The target is a HIT domain-containing protein from Betaproteobacteria.

Target sequence: MTCPICTADNEDILLQTPNLRVIAVHNEAAAPAFCRVIWNDHIAEMTDLSAAERAEIMEMVYKVETAMRQVFRPAKINLASLGNVVPHLHWHVIARFENDANFPAPIWAAPAREHGMTLPDNWTEQVKALLA

Starting minibinder sequence: GLKFDKNGLEVDASNLSPGDDIIYTPEDFPDLKISDKLIDSLKKQGFEVMELPSLDPNTKVVLAINDKTDLAVVLKFDKDGNFLKAILSKRKKQ

Modelled complex:
Amino acid sequence: MTCPICTADNEDILLQTPNLRVIAVHNEAAAPAFCRVIWNDHIAEMTDLSAAERAEIMEMVYKVETAMRQVFRPAKINLASLGNVVPHLHWHVIARFENDANFPAPIWAAPAREHGMTLPDNWTEQVKALLA
Amino acid sequence: GLKFDKNGLEVDASNLSPGDDIIYTPEDFPDLKISDKLIDSLKKQGFEVMELPSLDPNTKVVLAINDKTDLAVVLKFDKDGNFLKAILSKRKKQ
């Protein structure tokens, strides 16, 4: 099976470094305020990385969380690695709101409501600017 | 690209493709400082300009967006207003 993260070519990239990238995720209707931090090489697990590499990706996860807290002032940030479907190391960074579709359940649970959130049209540019 | 002179910051995207970024450093613009004139020069070119709280409290971030041209300019300054970094980009449509 070809890895869809390795072969992705139309991502909304907010930051690119030699080892990792941050993207905005647009294909999750239940979670419109959603970023991923992706390790560039096809590595499955955090413990496949060196200590320095683990520090690098986690520091970026924290920067993305901090940026999203400033842009959205959410009820909570959710951090999740997962990767059962695509075993290519990435961290989900998700801003959660009390009126989002699933709150307080994870975004992948059955929806509790229709969400009523309106996000700034330029939120991806704001996160990109904060990560710059 | 970007040009800076006594009239402010001029944005020319004639060679910029969607998804491209151009990065500038203090060596490119040694006299650039944050000012009302700088901000006004961007607004006159159709940019909406906002100041963002930086992740580093010793810096400031200015974001300028022109939705008609899909151009964005990020400008970073230190706490004294001295220029640290700029990024000119053109958004991809999503």

No experimental measurements underlie the structures or binding outcomes described here; all are computed predictions.

## Variant 1: positions 53, 55 and 61

The binder's proline 53 changes to glutamine, leucine 55 to serine and valine 61 to isoleucine. Next to the starting design, which serves as the first template, this variant is predicted to bind about equally well. Leu55 lies against the target's helical residues Lys63, Thr66, Ala67 and Leu130, whereas the small, polar serine only grazes Thr66. Meanwhile, the backbone of Gln53 hydrogen-bonds to target Gln70, and position 61 shifts its contact from target Ala129 to Leu130. Gains may offset losses, and the template stays unchanged.

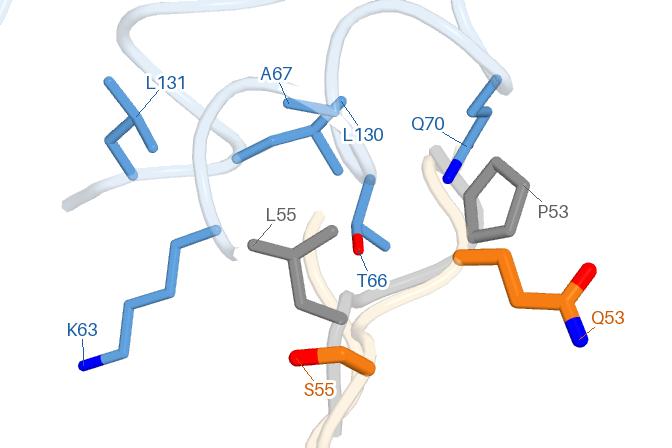
Leucine 55 to serine and proline 53 to glutamine, with old side chains gray, new ones orange, and target residues including Thr66, Gln70 and Leu130 blue. Each close-up shows one of several predicted models, with close polar atoms joined by dashes; a bond that most other predictions lack is treated as absent in the text.

## Variant 2: positions 50, 61 and 78

Methionine 50 changes to glutamate, valine 61 to leucine and aspartate 78 to asparagine. Prediction places this variant above the template. Leu61, on a binder strand, meets target Leu130 where valine met Ala129, plausibly a better hydrophobic fit. Glu50 gives up methionine's contact with target Gln126, binder Leu63 leaves target Ala129, and position 78 has no stable contact before or after. No single substitution can be credited, and all three enter the new template.

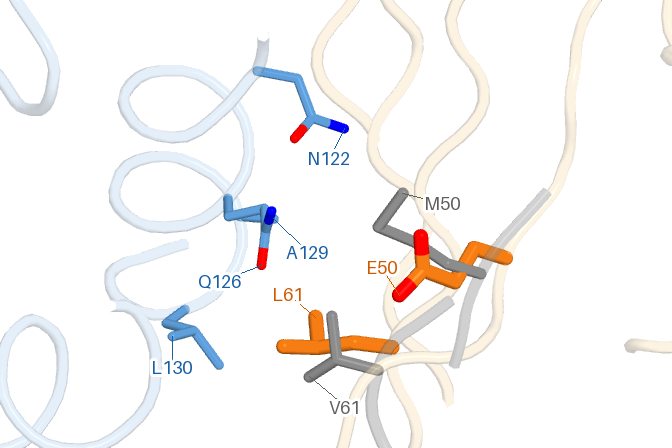
Valine 61 to leucine and methionine 50 to glutamate, beside target Asn122, Gln126, Ala129 and Leu130.

## Variant 3: position 55

The predicted outcome of changing leucine 55 to isoleucine is a loss of binding. This loop residue keeps target Thr66 and Leu130 but loses Lys63 and Ala67. The two side chains share size and hydrophobic character, so shape is the likely cause: isoleucine branches nearer the backbone and seems to cover less of the helical surface. Leucine stays.

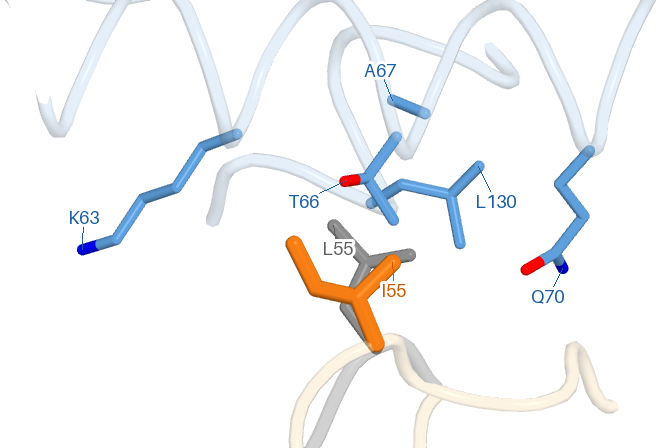
Leucine 55 to isoleucine, with target Lys63, Thr66, Ala67 and Leu130.

## Variant 4: position 89

With serine 89 changed to glutamine, the modelled interface is far worse than the template's. Serine, on a strand, only brushes target Lys128, while glutamine rests against it and forms a hydrogen bond. These added contacts do not explain the decline, and the substitution is dropped.

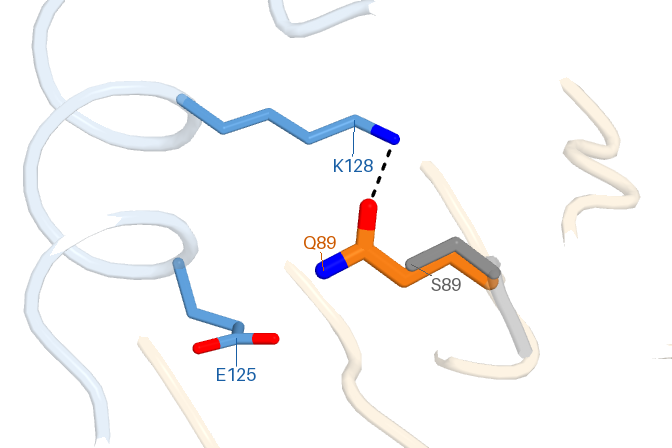
Serine 89 to glutamine, near target Glu125 and Lys128.

## Variant 5: position 53

When proline 53 changes to lysine, predicted affinity rises. Both residues hydrogen-bond to target Gln70 through the backbone, and the new contact appears elsewhere, as a hydrogen bond from binder Ser89 to target Lys128. Removing the proline ring may let the loop, and with it the binder, settle differently. Lys53 joins the template.

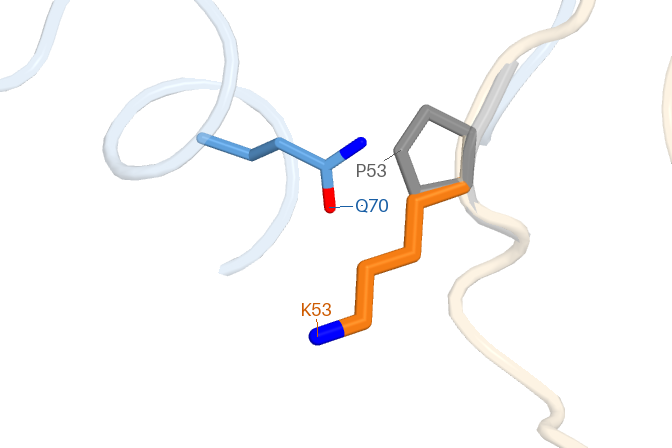
Proline 53 to lysine, beside target Gln70.

## Variant 6: positions 89 and 94

Serine 89 changes to phenylalanine and glutamine 94 to tyrosine. Compared with the template, the variant is expected to bind better. Phe89 trades the hydrogen bond to target Lys128 for packing against Glu125 and Lys128, whose methylene groups offer a ring some nonpolar surface despite their charged tips. At the binder's C terminus, Tyr94 keeps target His26 and extends across the loop residues Glu11 and Asp12.

Binder Arg91 loses its salt bridge to target Glu125, and binder Lys92 its hydrogen bond to the target's Glu11 backbone. Broader packing apparently outweighs these losses, though the share of each ring is unknown. Both are carried forward.

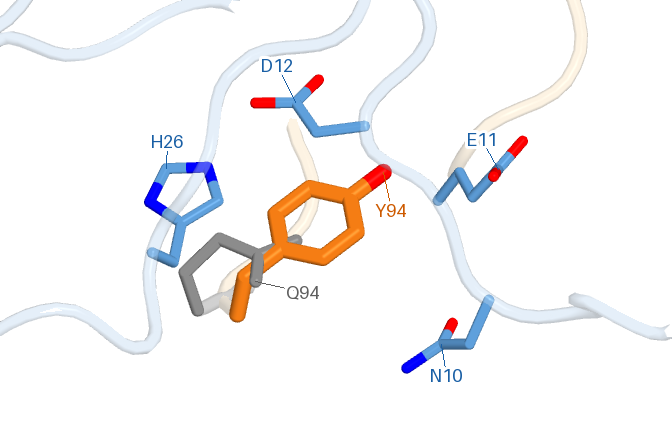
Glutamine 94 to tyrosine, with target Asn10, Glu11, Asp12 and His26.

## Variant 7: positions 63 and 92

Leucine 63 changes to isoleucine and lysine 92 to leucine. Computed binding falls far below that of the template, which is retained. There, Leu63 lies against target Glu125 and Gln126, and Lys92 hydrogen-bonds to target Asn10. The variant has no reliable bound arrangement, so its contacts cannot be read. Altered branching at 63 or loss of the hydrogen-bond donor at 92 could be responsible.

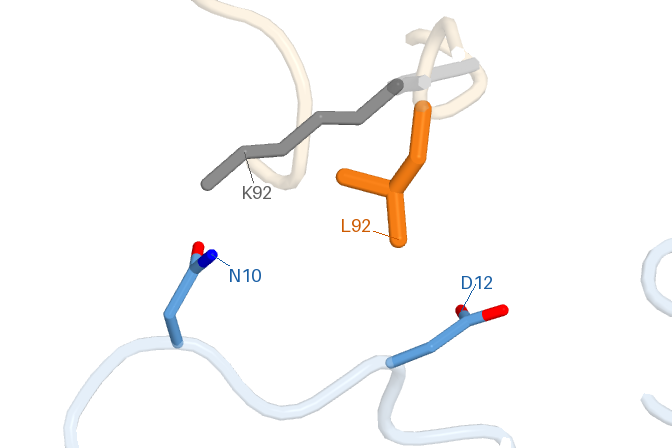
Lysine 92 to leucine near target Asn10 and Asp12, with the variant superimposed on the template's pose.

## Variant 8: positions 52 and 92

Changing leucine 52 to tyrosine and lysine 92 to serine results in a large predicted loss of binding. In the template, Leu52 makes a hydrophobic contact with target Leu130 and Lys92 reaches target Asn10; the variant cannot be placed with confidence. Tyrosine may be too bulky for the first site, or serine too short for the second. Neither is kept.

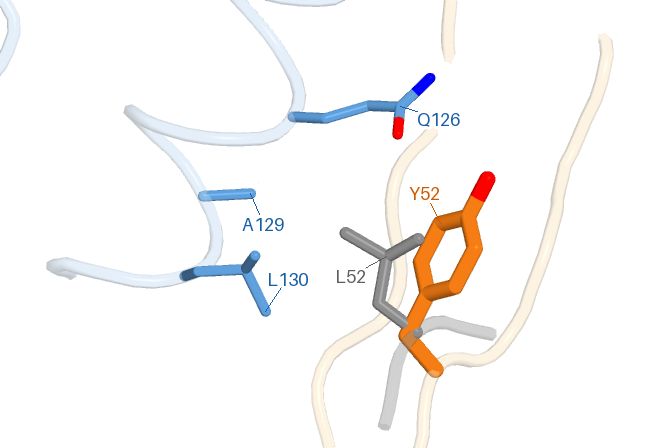
Leucine 52 to tyrosine near target Gln126, Ala129 and Leu130, with the variant laid over the template's pose.

## Variant 9: positions 53, 72 and 94

Lysine 53 changes to glutamate, alanine 72 to methionine and tyrosine 94 back to glutamine. The computed interface is much poorer than that of the template, which stands. Glu53 preserves the backbone bond to target Gln70, but Gln94 only skims target Asp12 and His26. Met72 reaches target Glu125, Lys128 and Ala129, where alanine had no lasting contact.

Binder Arg91 regains its salt bridge to target Glu125, yet binder Leu63 and Phe89 lose their packing on that residue, and binder Asp21 loses its salt bridge to target Lys128. Methionine may be displacing its neighbours, an effect that cannot be separated from removal of the tyrosine.

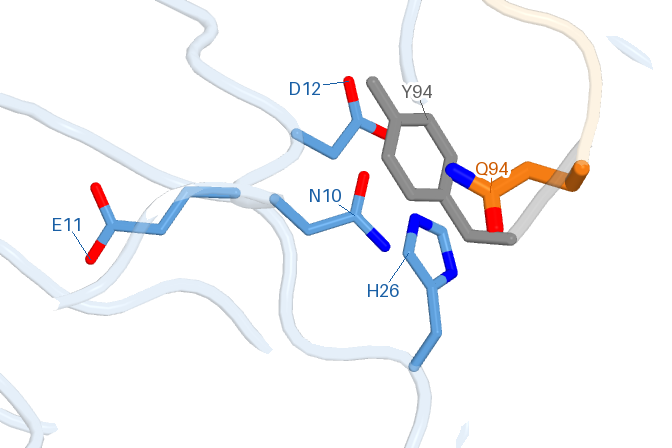
Tyrosine 94 to glutamine, with target Asn10, Glu11, Asp12 and His26.

## Variant 10: position 92

When lysine 92 changes to histidine, predicted affinity falls sharply. The binder adopts a different pose, with His92 against target Phe72 and Pro120 in place of lysine's hydrogen bond to target Asn10. This suggests that the long, flexible lysine helps set the binder's orientation, and that its removal may also matter in variants 7 and 8. The template keeps Lys92.

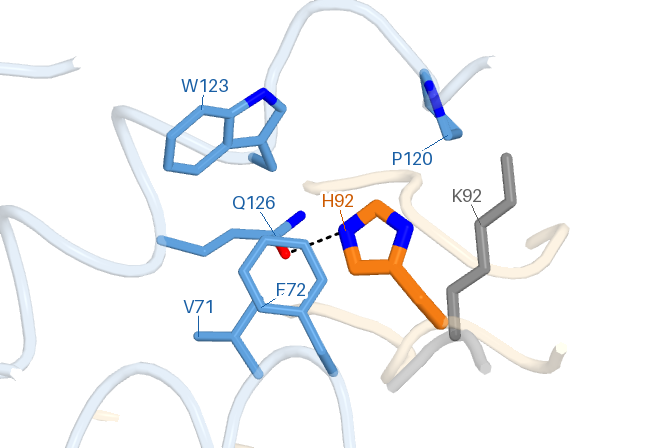
Lysine 92 to histidine near target Phe72, Pro120 and Trp123, with the template superimposed on the new pose.

## Variant 11: positions 21, 91 and 94

Aspartate 21 changes to glutamate, arginine 91 to tyrosine and tyrosine 94 to valine. Set beside the template, this variant is predicted to bind less well. Glu21 maintains the salt bridge to target Lys128. Tyr91 still rests on target Glu125 but lacks arginine's hydrogen bond to Asn122, while Val94 touches only target His26. Binder Lys92 also loses its bond to target Asn10. Sparser contact along the binder's tail plausibly explains the decline, and none of the three is adopted.

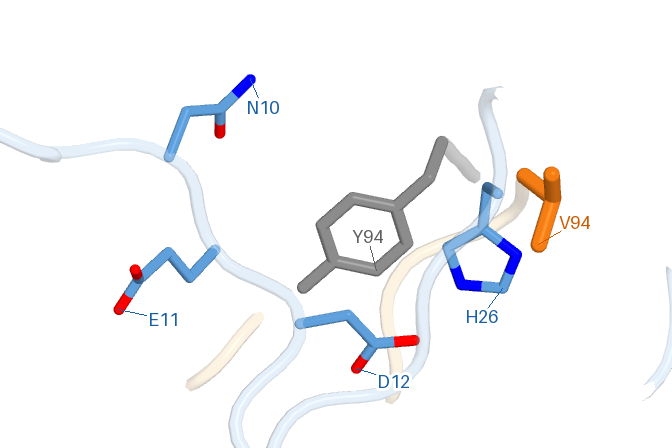
Tyrosine 94 to valine, with target Asn10, Glu11, Asp12 and His26.

## Variant 12: position 74

Changing valine 74 to phenylalanine puts the design far below the template in predicted binding. Valine projects from a strand onto target Ala129, and phenylalanine touches Glu125 and Lys128 as well. Alanine's small side chain permits a close approach, so a large ring here may prop the binder's sheet away from the target helix even while touching more residues. Valine remains.

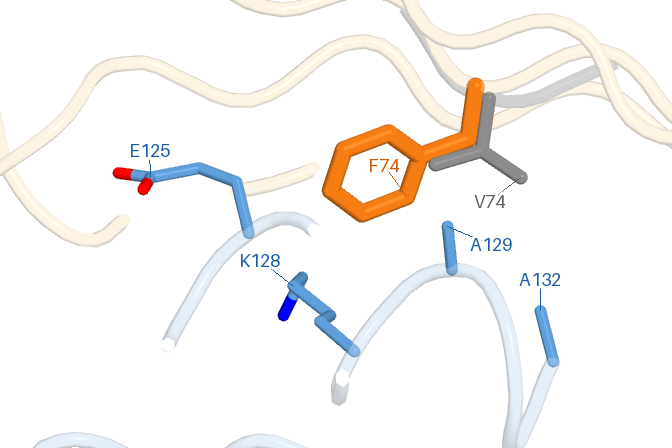
Valine 74 to phenylalanine, facing target Glu125, Lys128, Ala129 and Ala132.

## Variant 13: positions 52 and 76

The modelled result of changing leucine 52 to isoleucine and lysine 76 to isoleucine is a severe loss of binding, with no dependable pose. In the template, Leu52 contacts target Leu130, and Lys76 hydrogen-bonds to the backbone of the target's terminal Ala132. An isoleucine side chain cannot supply that bond, and its branching may fit poorly at 52. Either could account for the loss, and both are set aside.

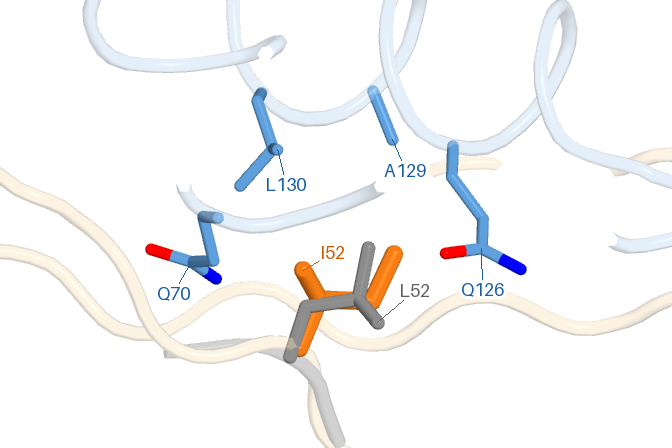
Leucine 52 to isoleucine near target Gln126, Ala129 and Leu130, with the variant overlaid on the template's pose.

## Variant 14: position 53

With lysine 53 changed to glutamate alone, the predicted interface is about as good as the template's. The backbone hydrogen bond to target Gln70 survives the charge reversal. The gain in variant 5 therefore probably owes little to positive charge, and the loss in variant 9 probably stems from its other substitutions. The template retains lysine.

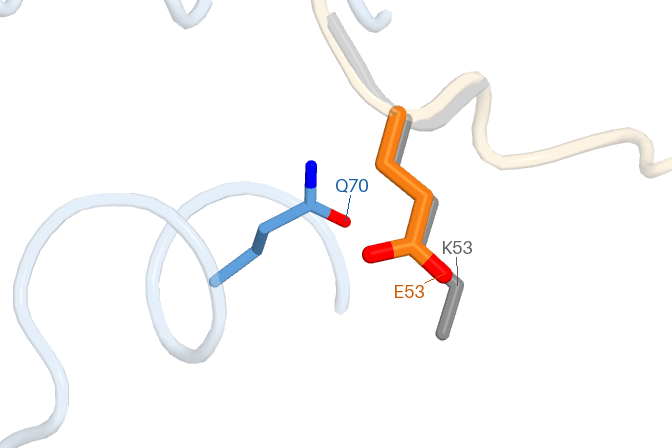
Lysine 53 to glutamate, beside target Gln70.

## Variant 15: positions 53, 55 and 85

When lysine 53 changes to leucine, leucine 55 to aspartate and lysine 85 to arginine, expected affinity drops steeply. No trustworthy pose emerges. In the template, Lys53 bonds to target Gln70 through its backbone and Lys85 hardly reaches target Ala132, whereas Leu55 covers target Thr66, Ala67 and Leu130. Placing a carboxylate on that largely nonpolar patch is the likeliest cause, although it is not tested alone. The template is unchanged.

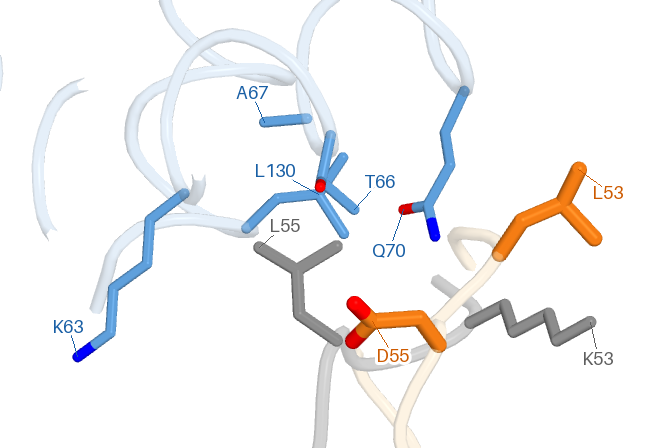
Leucine 55 to aspartate and lysine 53 to leucine, with target Thr66, Ala67, Gln70 and Leu130.

## Variant 16: position 89

Phenylalanine 89 changes to valine. Relative to the template, the variant is predicted to bind far more weakly, and its placement on the target is uncertain. Valine is presumably too short to span target Glu125 and Lys128 as the ring does, which suggests that hydrophobicity alone is insufficient here. Phe89 is kept.

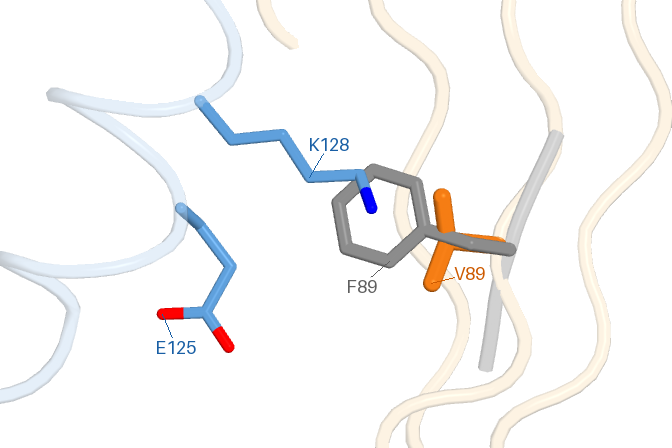
Phenylalanine 89 to valine near target Glu125 and Lys128, with the variant superimposed on the template's pose.

## The resulting design

The best design overall is variant 6, which has a confidently modelled interface and is predicted to bind far better than the starting design. It differs from the start by Glu50, Lys53, Leu61, Asn78, Phe89 and Tyr94.

Final sequence: GLKFDKNGLEVDASNLSPGDDIIYTPEDFPDLKISDKLIDSLKKQGFEVEELKSLDPNTKLVLAINDKTDLAVVLKFNKDGNFLKAILFKRKKY

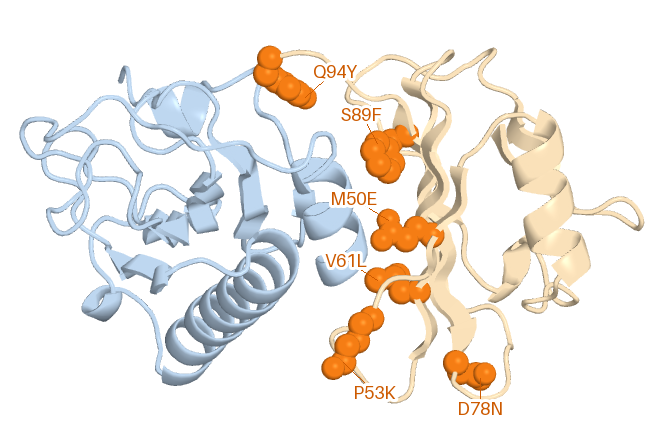
The whole final complex, with the target pale blue, the binder pale orange and side chains that differ from the start shown as orange spheres.

## What the target asks of a binder

The predictions favor closely fitted aliphatic side chains against the target's helices. Binder Leu52, Leu55 and Leu61 gather around target Leu130, with Leu55 also covering Thr66 and Ala67. The compact Val74 meets target Ala129, while Leu63 and Ile65 lie along target Asn122, Glu125 and Gln126. Aromatic rings appear suited to binder position 89, across target Glu125 and Lys128, and to position 94, over target Glu11, Asp12 and His26, although the latter is never changed alone.

The favored design also keeps a set of polar links from binder to target: Asp21 to Lys128, Lys76 to the Ala132 backbone, Arg91 to Asn122 and Lys92 to Asn10. Of these, only Lys92 has the support of a single substitution. Binder position 53 reaches target Gln70 through its backbone and accepts either lysine or glutamate.

The predictions argue against isoleucine, and probably a negative charge, at binder position 55, a large ring at 74, glutamine or valine at 89, and replacing the lysine at 92. Shape appears to matter more than added contact, since a side chain can touch more of this target and still lower predicted binding.